Reviewing a minibinder against a bacterial gamma-glutamylcyclotransferase

A lone arginine supplies the only positive charge at this site on a bacterial gamma-glutamylcyclotransferase. The rest is a mix of hydrophobic side chains, small residues and aspartates, spread over helices and loops. All structures and binding changes here are computed by a model's appraisal of each variant's interface, and none is measured.

Target sequence: MAAHLFVYGSLRDPAVQRGLFGRAVEGTPDALPGYRLGEVTITDAAAIAASGTAGHRILRRSDEPQARVEGLVLHLTDAELATADDYEVDDYARIAVTLESGNEAFVYAAAGETH

Starting binder: SMREYLQRVINALMEKAEPSVEKYLNAPGASDDLKEIVLLHYALMRLMLSQAMDSLIRKGKSTEEIVRSLEEKAERIMAHQEAIFRSLREAELQ

This is the structural model for those sequences.
Amino acid sequence: MAAHLFVYGSLRDPAVQRGLFGRAVEGTPDALPGYRLGEVTITDAAAIAASGTAGHRILRRSDEPQARVEGLVLHLTDAELATADDYEVDDYARIAVTLESGNEAFVYAAAGETH
Amino acid sequence: SMREYLQRVINALMEKAEPSVEKYLNAPGASDDLKEIVLLHYALMRLMLSQAMDSLIRKGKSTEEIVRSLEEKAERIMAHQEAIFRSLREAELQ
């Protein structure tokens, strides 16, 4: 079964796609309303110290009327989706969303951002 | 330190993937495209293991838990790599 995955980070990169999937994947531009991208906050200080780097992009819910995250929808096989799961950090879960276009897709979000 | 130790674990896991990488890089008549995909995946494997290590350290997992998780993840990554490389190689031989 084919899956629609909304990606807003490194999975948009054709080189990453070729390395993970064995092919570049044509993506369709779209956006996820009701969210914004944020950096890891100071309350995540232990996580920042442990990683040795900062600047993780975190999908966060936003009540701002025009909040949205731009990205691409990838059409993946189930096997490719399993590989994408291994690529994403363990902090994230795949959730179902409705995109701005009306398309249904999966997206990776932190556990606290799932519903 | 724990991070130095875990980095050595990741290096050992990367070494376990090397025979497969060499197999496909040295396959007779392997295309440049196949070789590029093999090298990209090998580089991505290190990135994925490093990111998993960082995430698990951030979660406060013990060294033993992190090693087990990295070993399991490396096994899944290598299995997916082999399936992809084999499929691409078979397609080239048609």
């Amino acid at each position: 079964m084919a899956a629609h995955l909304f990606v807003y980070g490194s999975l948009r990169d054709p080189a990453v796609q070729r390395g993970l999937f064995g092919r570049a994947v044509e993506g369709t531009p779209d956006a996820l309303p009701g969210y914004r991208l944020g950096e890891v906050t100071i309350t995540d200080a232990a996580a920042i110290a442990a990683s040795g780097t900062a600047g993780h992009r975190i999908l966060r819910r936003s009540d701002e009327p025009q909040a949205r995250v731009e990205g691409l929808v990838l059409h993946l096989t189930d096997a490719e989706l399993a590989t994408a799961d291994d690529y994403e950090v363990d902090d994230y879960a795949r959730i179902a969303v409705t995109l701005e276009s009306g398309n249904e897709a999966f997206v990776y979000a932190a556990a606290g951002e799932t519903h | 330190s724990m991070r130095e130790y875990l980095q050595r674990v990741i290096n050992a896991l990367m070494e376990k993937a090397e025979p497969s990488v060499e197999k496909y890089l040295n396959a007779p008549g392997a295309s440049d495209d196949l070789k590029e995909i093999v090298l990209l995946h090998y580089a991505l494997m290190r990135l994925m293991l490093s990111q998993a290590m960082d995430s698990l350290i951030r979660k406060g997992k013990s060294t033993e838990e992190i090693v087990r998780s990295l070993e399991e993840k490396a096994e899944r990554i290598m299995a997916h790599q082999e399936a992809i490389f084999r499929s691409l190689r078979e397609a080239e031989l048609q």

The binder is a helical protein of 94 residues, and the model cannot initially place it on the target with confidence. Each trial is compared with the working design, the best one up to that point.

Trial 1. With glycine in place of Asp54 and proline in place of Ile57, the binder is predicted to bind more weakly. Neither version docks convincingly, so no contact explains this, though both new residues tend to destabilize helices and both fall in helix 2.

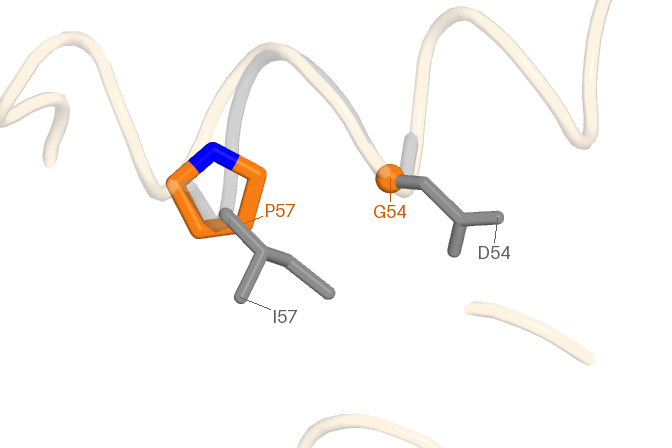
Glycine in place of Asp54 and proline in place of Ile57, with no target residue nearby; close-ups show old side chains in gray, new ones in orange and target residues in blue. These views use one predicted model apiece and draw its polar contacts as dashes; some don't hold up in repeat predictions, and the text doesn't count them.

Trial 2. Phenylalanine in place of Leu44, together with isoleucine in place of Leu47, is predicted to impair binding. These helix 2 mutations keep hydrophobic character while adding bulk or branching. The placement remains uncertain, and neither can be singled out.

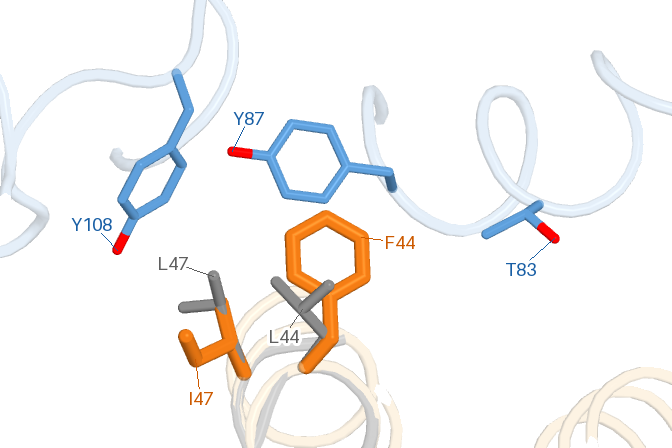
Phenylalanine in place of Leu44 and isoleucine in place of Leu47, with target Thr83, Tyr87 and Tyr108.

Trial 3. Asparagine in place of Arg76, in helix 3, is predicted to bind worse. It removes a long, positive side chain that could suit the target's aspartates, but there is no reliable model of the complex to confirm that reading.

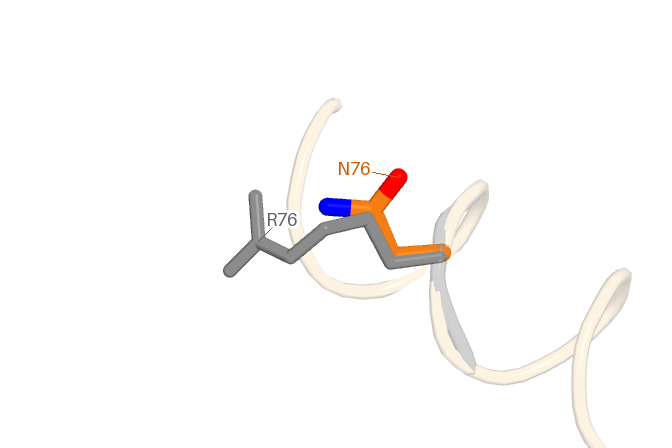
Asparagine in place of Arg76, with no target residue close enough to draw.

Trial 4. Arginine in place of Glu36 and valine in place of Ile57 are together predicted to impair binding. One reverses a charge on helix 2, and the other shortens a hydrophobic side chain. With the binder still unplaced, the cause is open.

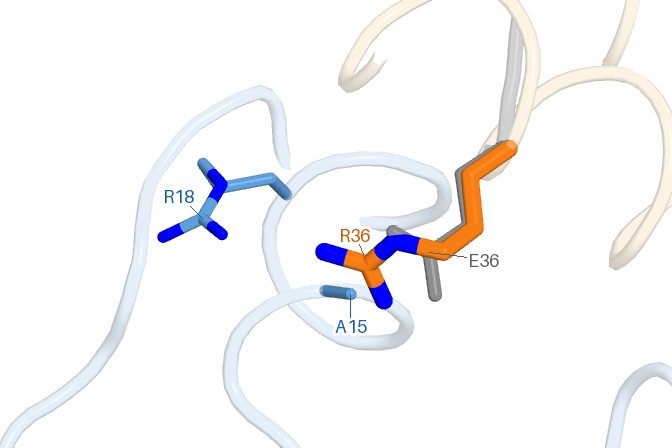
Arginine in place of Glu36, with target Ala15 and Arg18.

Trial 5. Given glycine in place of Lys73, the binder is predicted to bind more weakly. Helix 3 loses a positive charge and gains a flexible backbone position. Either could matter, and no dependable contacts distinguish them.

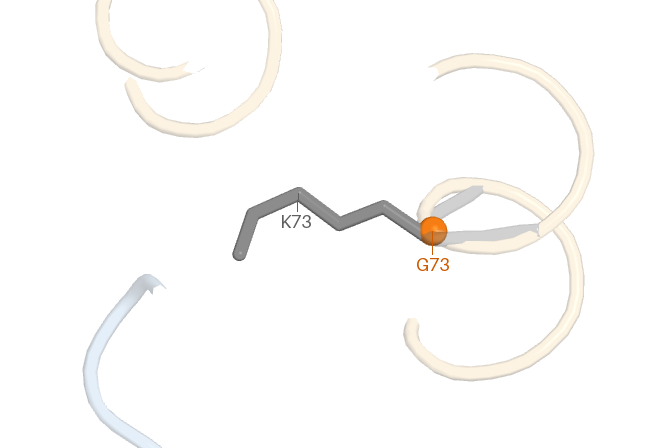
Glycine in place of Lys73, with no target residue in range.

Trial 6. Phenylalanine in place of Arg3 and tyrosine in place of Gln51 yield a variant that is predicted to bind worse. Aromatic rings replace flexible polar side chains on helices 1 and 2, without giving the binder a clear position on the target.

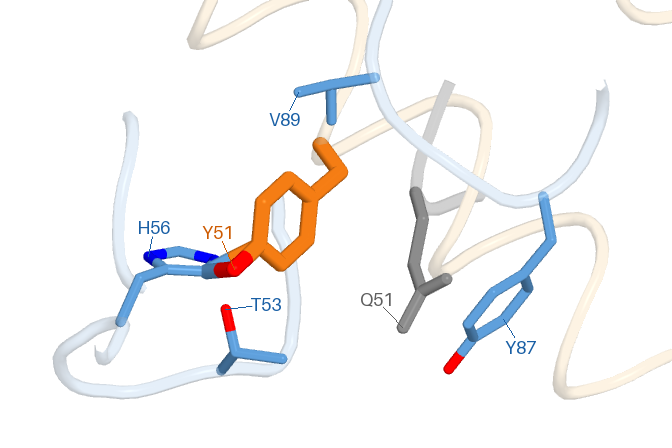
Tyrosine in place of Gln51, with target Thr53, His56, Tyr87 and Val89.

Trial 7. The combination of valine in place of Lys59 and asparagine in place of Arg76 is predicted to impair binding. Helices 2 and 3 each lose a positive charge, and docking stays unresolved. The asparagine is unfavorable alone in trial 3, so this says little about the valine.

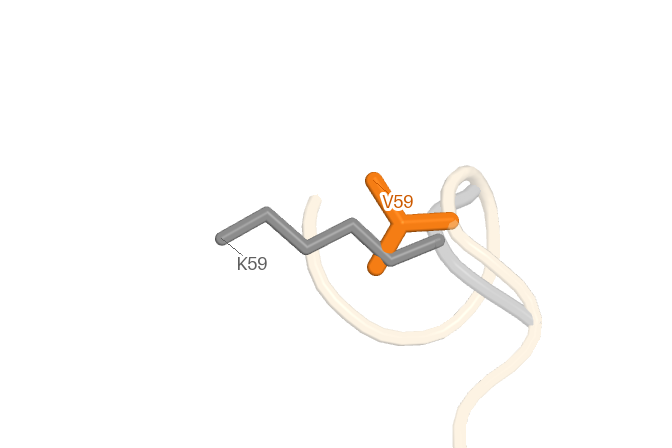
Valine in place of Lys59, with no target residue nearby.

Trial 8. Valine in place of Gln51 is predicted to bind more weakly. Short and branched, valine lacks glutamine's reach and hydrogen bonding and is less suited to a helix. These are only possible reasons, since the contacts are unknown.

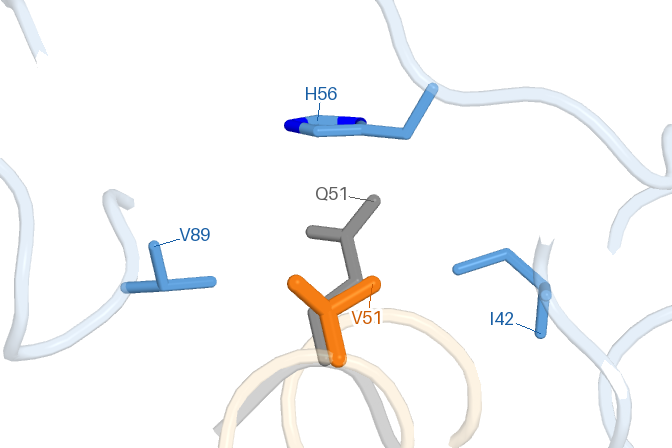
Valine in place of Gln51, with target Ile42, His56 and Val89.

Trial 9. With alanine in place of both Leu47 and Leu88, the binder is predicted to bind worse. The mutations strip hydrophobic bulk from helices 2 and 3, but no trustworthy arrangement emerges to show why that matters. The starting sequence remains the working design.

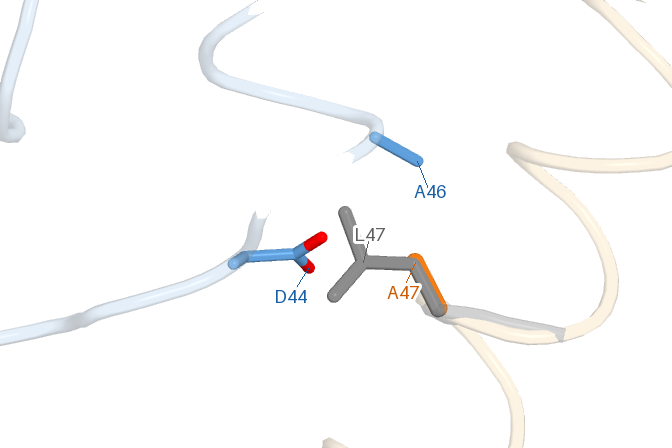
Alanine in place of Leu47, with target Asp44 and Ala46.

Trial 10. Arginine in place of Gln51 is predicted to improve binding. The binder now settles into a credible position, with Arg51 on helix 2 lying against the target's loop residue Val89. Arginine's long, flexible stem can cover a hydrophobic group while leaving its charged tip exposed, which plausibly suits this spot better than valine or a rigid tyrosine ring. The mutation is carried forward.

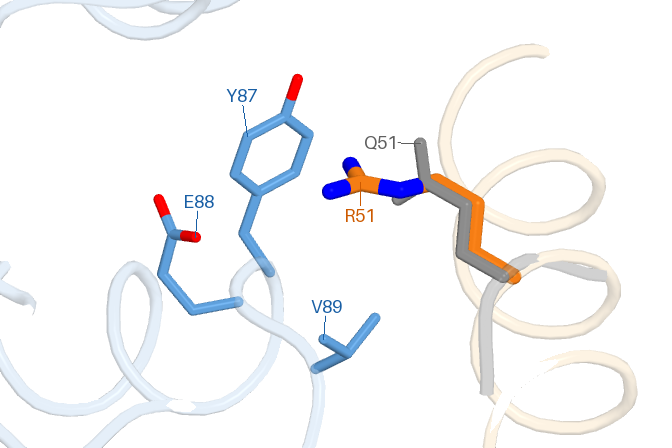
Arginine in place of Gln51, with target Tyr87, Glu88 and Val89.

Trial 11. Leucine in place of Met48 is predicted to bind far more weakly. In the working design, this helix 2 methionine nestles against target Leu20, Asp86 and Tyr87, whereas the variant has no reliable placement. Leucine is similarly hydrophobic, so the likely issue is shape: an unbranched, flexible chain may fit where a forked one cannot.

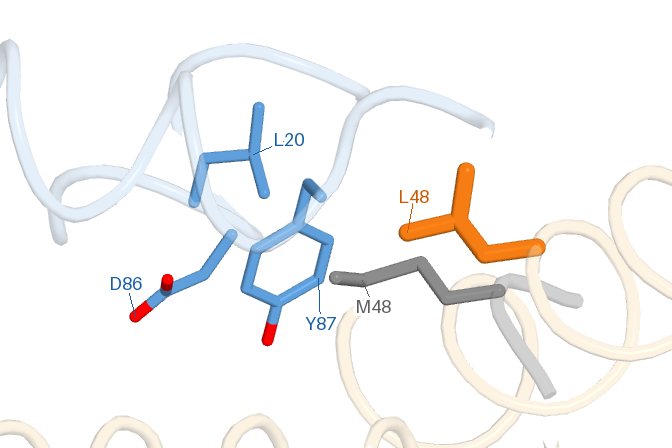
Leucine in place of Met48, with target Leu20, Asp86 and Tyr87.

Trial 12. Phenylalanine in place of Glu36, paired with isoleucine in place of Leu40, is predicted to impair binding. Both original helix 2 residues rest against target Arg18, and Glu36 also forms a salt bridge with it. The variant no longer docks clearly. Losing the charge pair is a reasonable explanation, though the isoleucine may contribute.

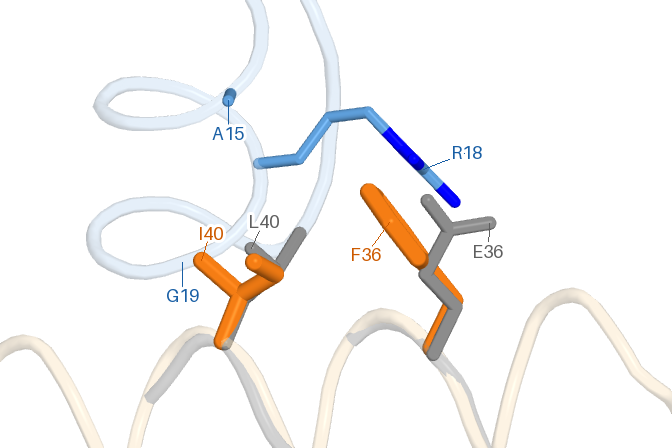
Phenylalanine in place of Glu36 and isoleucine in place of Leu40, with target Ala15, Arg18 and Gly19.

Trial 13. With tryptophan in place of Glu36 and glutamine in place of Ile37, the binder is predicted to bind far worse. The acidic partner for target Arg18 is removed again, and a polar amide replaces the isoleucine that covers Arg18 and Gly22. The model can no longer position the binder, and the two effects cannot be separated.

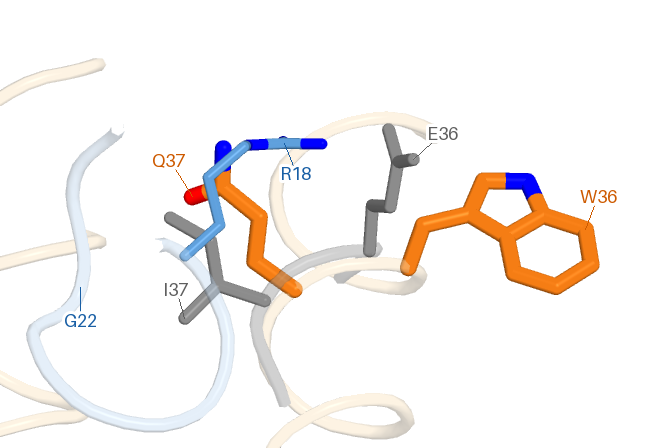
Tryptophan in place of Glu36 and glutamine in place of Ile37, with target Arg18 and Gly22.

Trial 14. Leucine in place of Glu36 and isoleucine in place of Ser55 are predicted to impair binding severely. Leucine cannot form the salt bridge to target Arg18, and isoleucine cannot supply serine's hydrogen bond to target Asp91. Polar links far apart along helix 2 thus go at once, and the docking becomes uncertain.

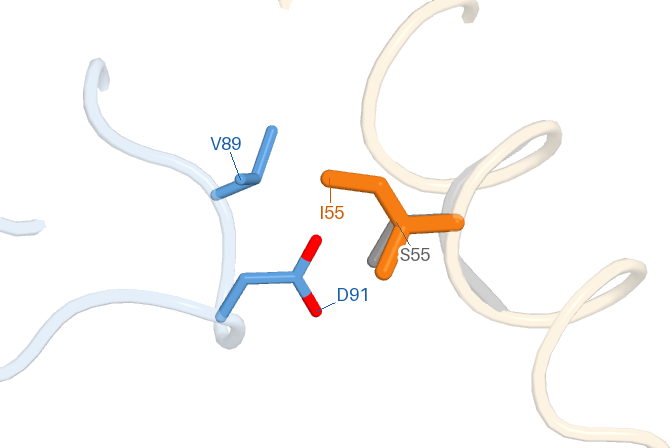
Isoleucine in place of Ser55, with target Val89 and Asp91.

Trial 15. Asparagine in place of Lys73 is predicted to bind much more weakly. Lys73 extends from helix 3 to hydrogen-bond with the backbone of target Asp86, and without it the binder has no secure position. Asparagine here and glycine in trial 5 are both short and neutral, suggesting a need for reach, positive charge or both.

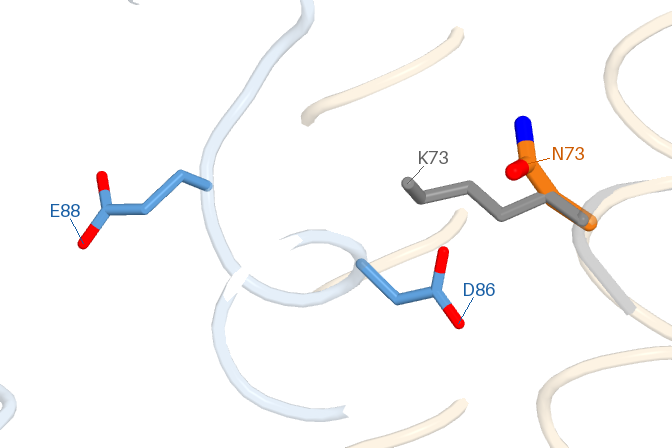
Asparagine in place of Lys73, with target Asp86 and Glu88.

Trial 16. Serine in place of His41 and arginine in place of His80 give a binder that is predicted to bind far more tightly. On helix 2, Ser41 keeps histidine's hydrogen bond to the backbone of target Gly19. On helix 3, His80 touches target Ala82 and hydrogen-bonds to Thr83; Arg80 lies against both, bonds to the Ala82 backbone instead and adds a salt bridge to Asp86. Binder Lys73 also gains a salt bridge to Asp86. Better charge matching there is a plausible reason, although neither mutation is tested alone. Both enter the working design.

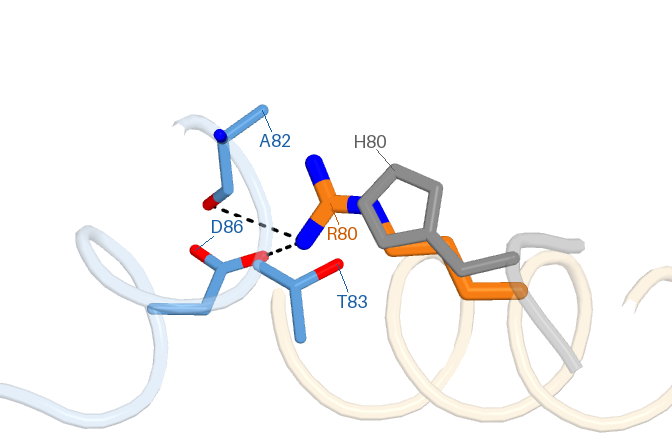
Arginine in place of His80, with target Ala82, Thr83 and Asp86.

Trial 17. Arginine in place of Tyr42, along with glutamine in place of Leu47, is predicted to improve binding. Position 42 has no consistent target contact before or after, and Gln47 only grazes target Ala50 and Tyr87, where leucine makes no lasting contact. So little contact does not explain the gain, which may come indirectly from a more polar helix 2. Both mutations are kept.

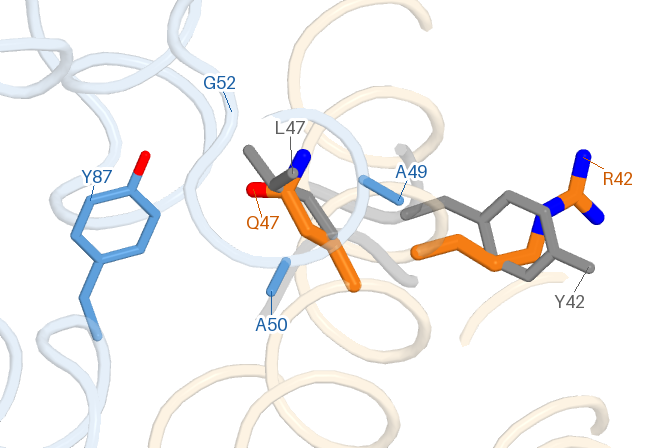
Arginine in place of Tyr42 and glutamine in place of Leu47, with target Ala49, Ala50, Gly52 and Tyr87.

Trial 18. With glutamate in place of Asp33, predicted binding is essentially unchanged. Either acid on helix 2 forms a salt bridge with target Arg18, so charge appears to matter more than length. Binder Leu40 picks up packing against Arg18, and Ser41 against Gly19, with no evident benefit. The working design keeps Asp33.

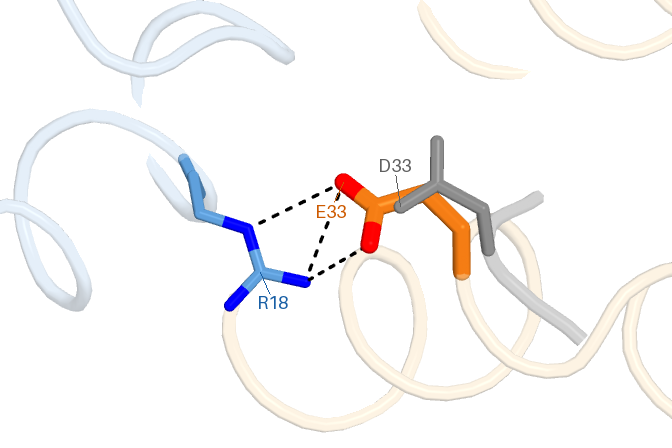
Glutamate in place of Asp33, with target Arg18.

Trial 19. Asparagine in place of both Gln47 and Lys59 leaves predicted binding about the same. Asn47 still brushes target Tyr87 but no longer Ala50. Lys59 hydrogen-bonds to the backbone of target Asp90 and forms a salt bridge with Asp91, while Asn59 offers just a hydrogen bond to Asp91. A neutral donor seems adequate here, unless the two helix 2 mutations offset each other. Neither is adopted.

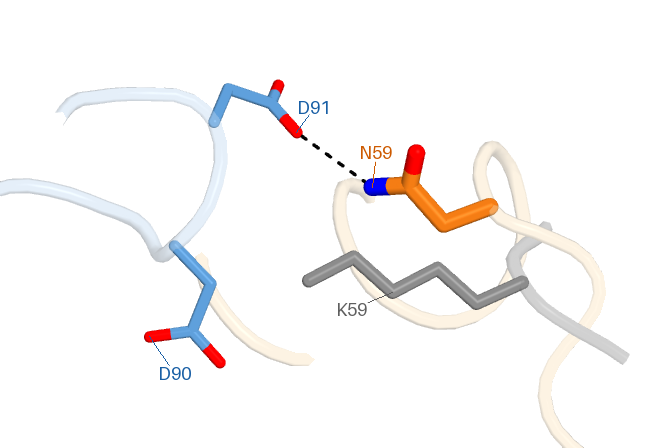
Asparagine in place of Lys59, with target Asp90 and Asp91.

The best design overall comes from trial 17 and carries Ser41, Arg42, Gln47, Arg51 and Arg80. It is predicted to bind far better than the starting binder, with a confidently modelled interface.

Final binder: SMREYLQRVINALMEKAEPSVEKYLNAPGASDDLKEIVLLSRALMRQMLSRAMDSLIRKGKSTEEIVRSLEEKAERIMARQEAIFRSLREAELQ

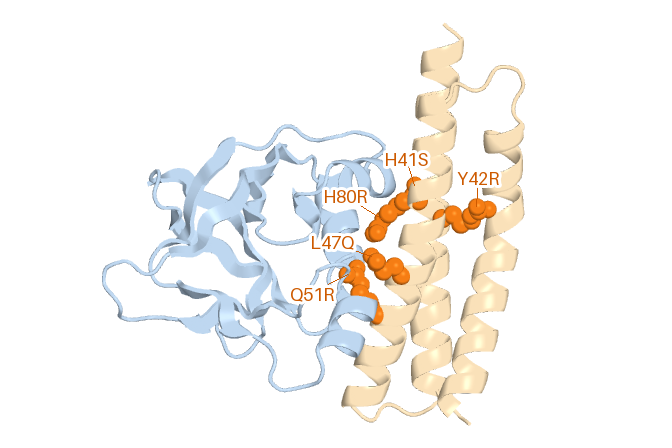
The whole final complex, with the target in pale blue, the binder in pale orange and side chains that differ from the start as orange spheres.

The predictions favor a binder with a hydrophobic middle, acids facing the target's Arg18 and positive charges facing its aspartates. On helix 2, Asp33 and Glu36 pair with Arg18, and either acid serves at position 33. Every variant lacking Glu36 fares worse, though each carries a second mutation.

In the middle, binder Ile37 covers target Arg18 and Gly22, Leu40 meets Ala15, Leu44 lies over Val16, Gly19 and Leu20, and Ile84 touches Phe21. Ser41 supplies a hydrogen bond to the Gly19 backbone. The clearest shape preference is for flexible Met48 against Leu20, Asp86 and Tyr87. Beside it, the long Arg51 spans target Ala50, Tyr87 and Val89 and hydrogen-bonds to the Tyr87 backbone.

On the acidic side, target Asp86 is best served by long, positive side chains from helix 3: Lys73, Arg76 and Arg80. Target Asp91 takes a hydrogen bond from binder Ser55 and salt bridges from Arg58 and Lys59, although a neutral donor appears tolerable at 59. Peripheral positions 42 and 47 accommodate polar residues.

The predictions argue against leucine at 48, valine at 51 and short, neutral residues at 73 or 76. On the weaker evidence of paired mutations, they also disfavor hydrophobic replacements for Glu36 or Ser55 and helix-breaking residues within helix 2.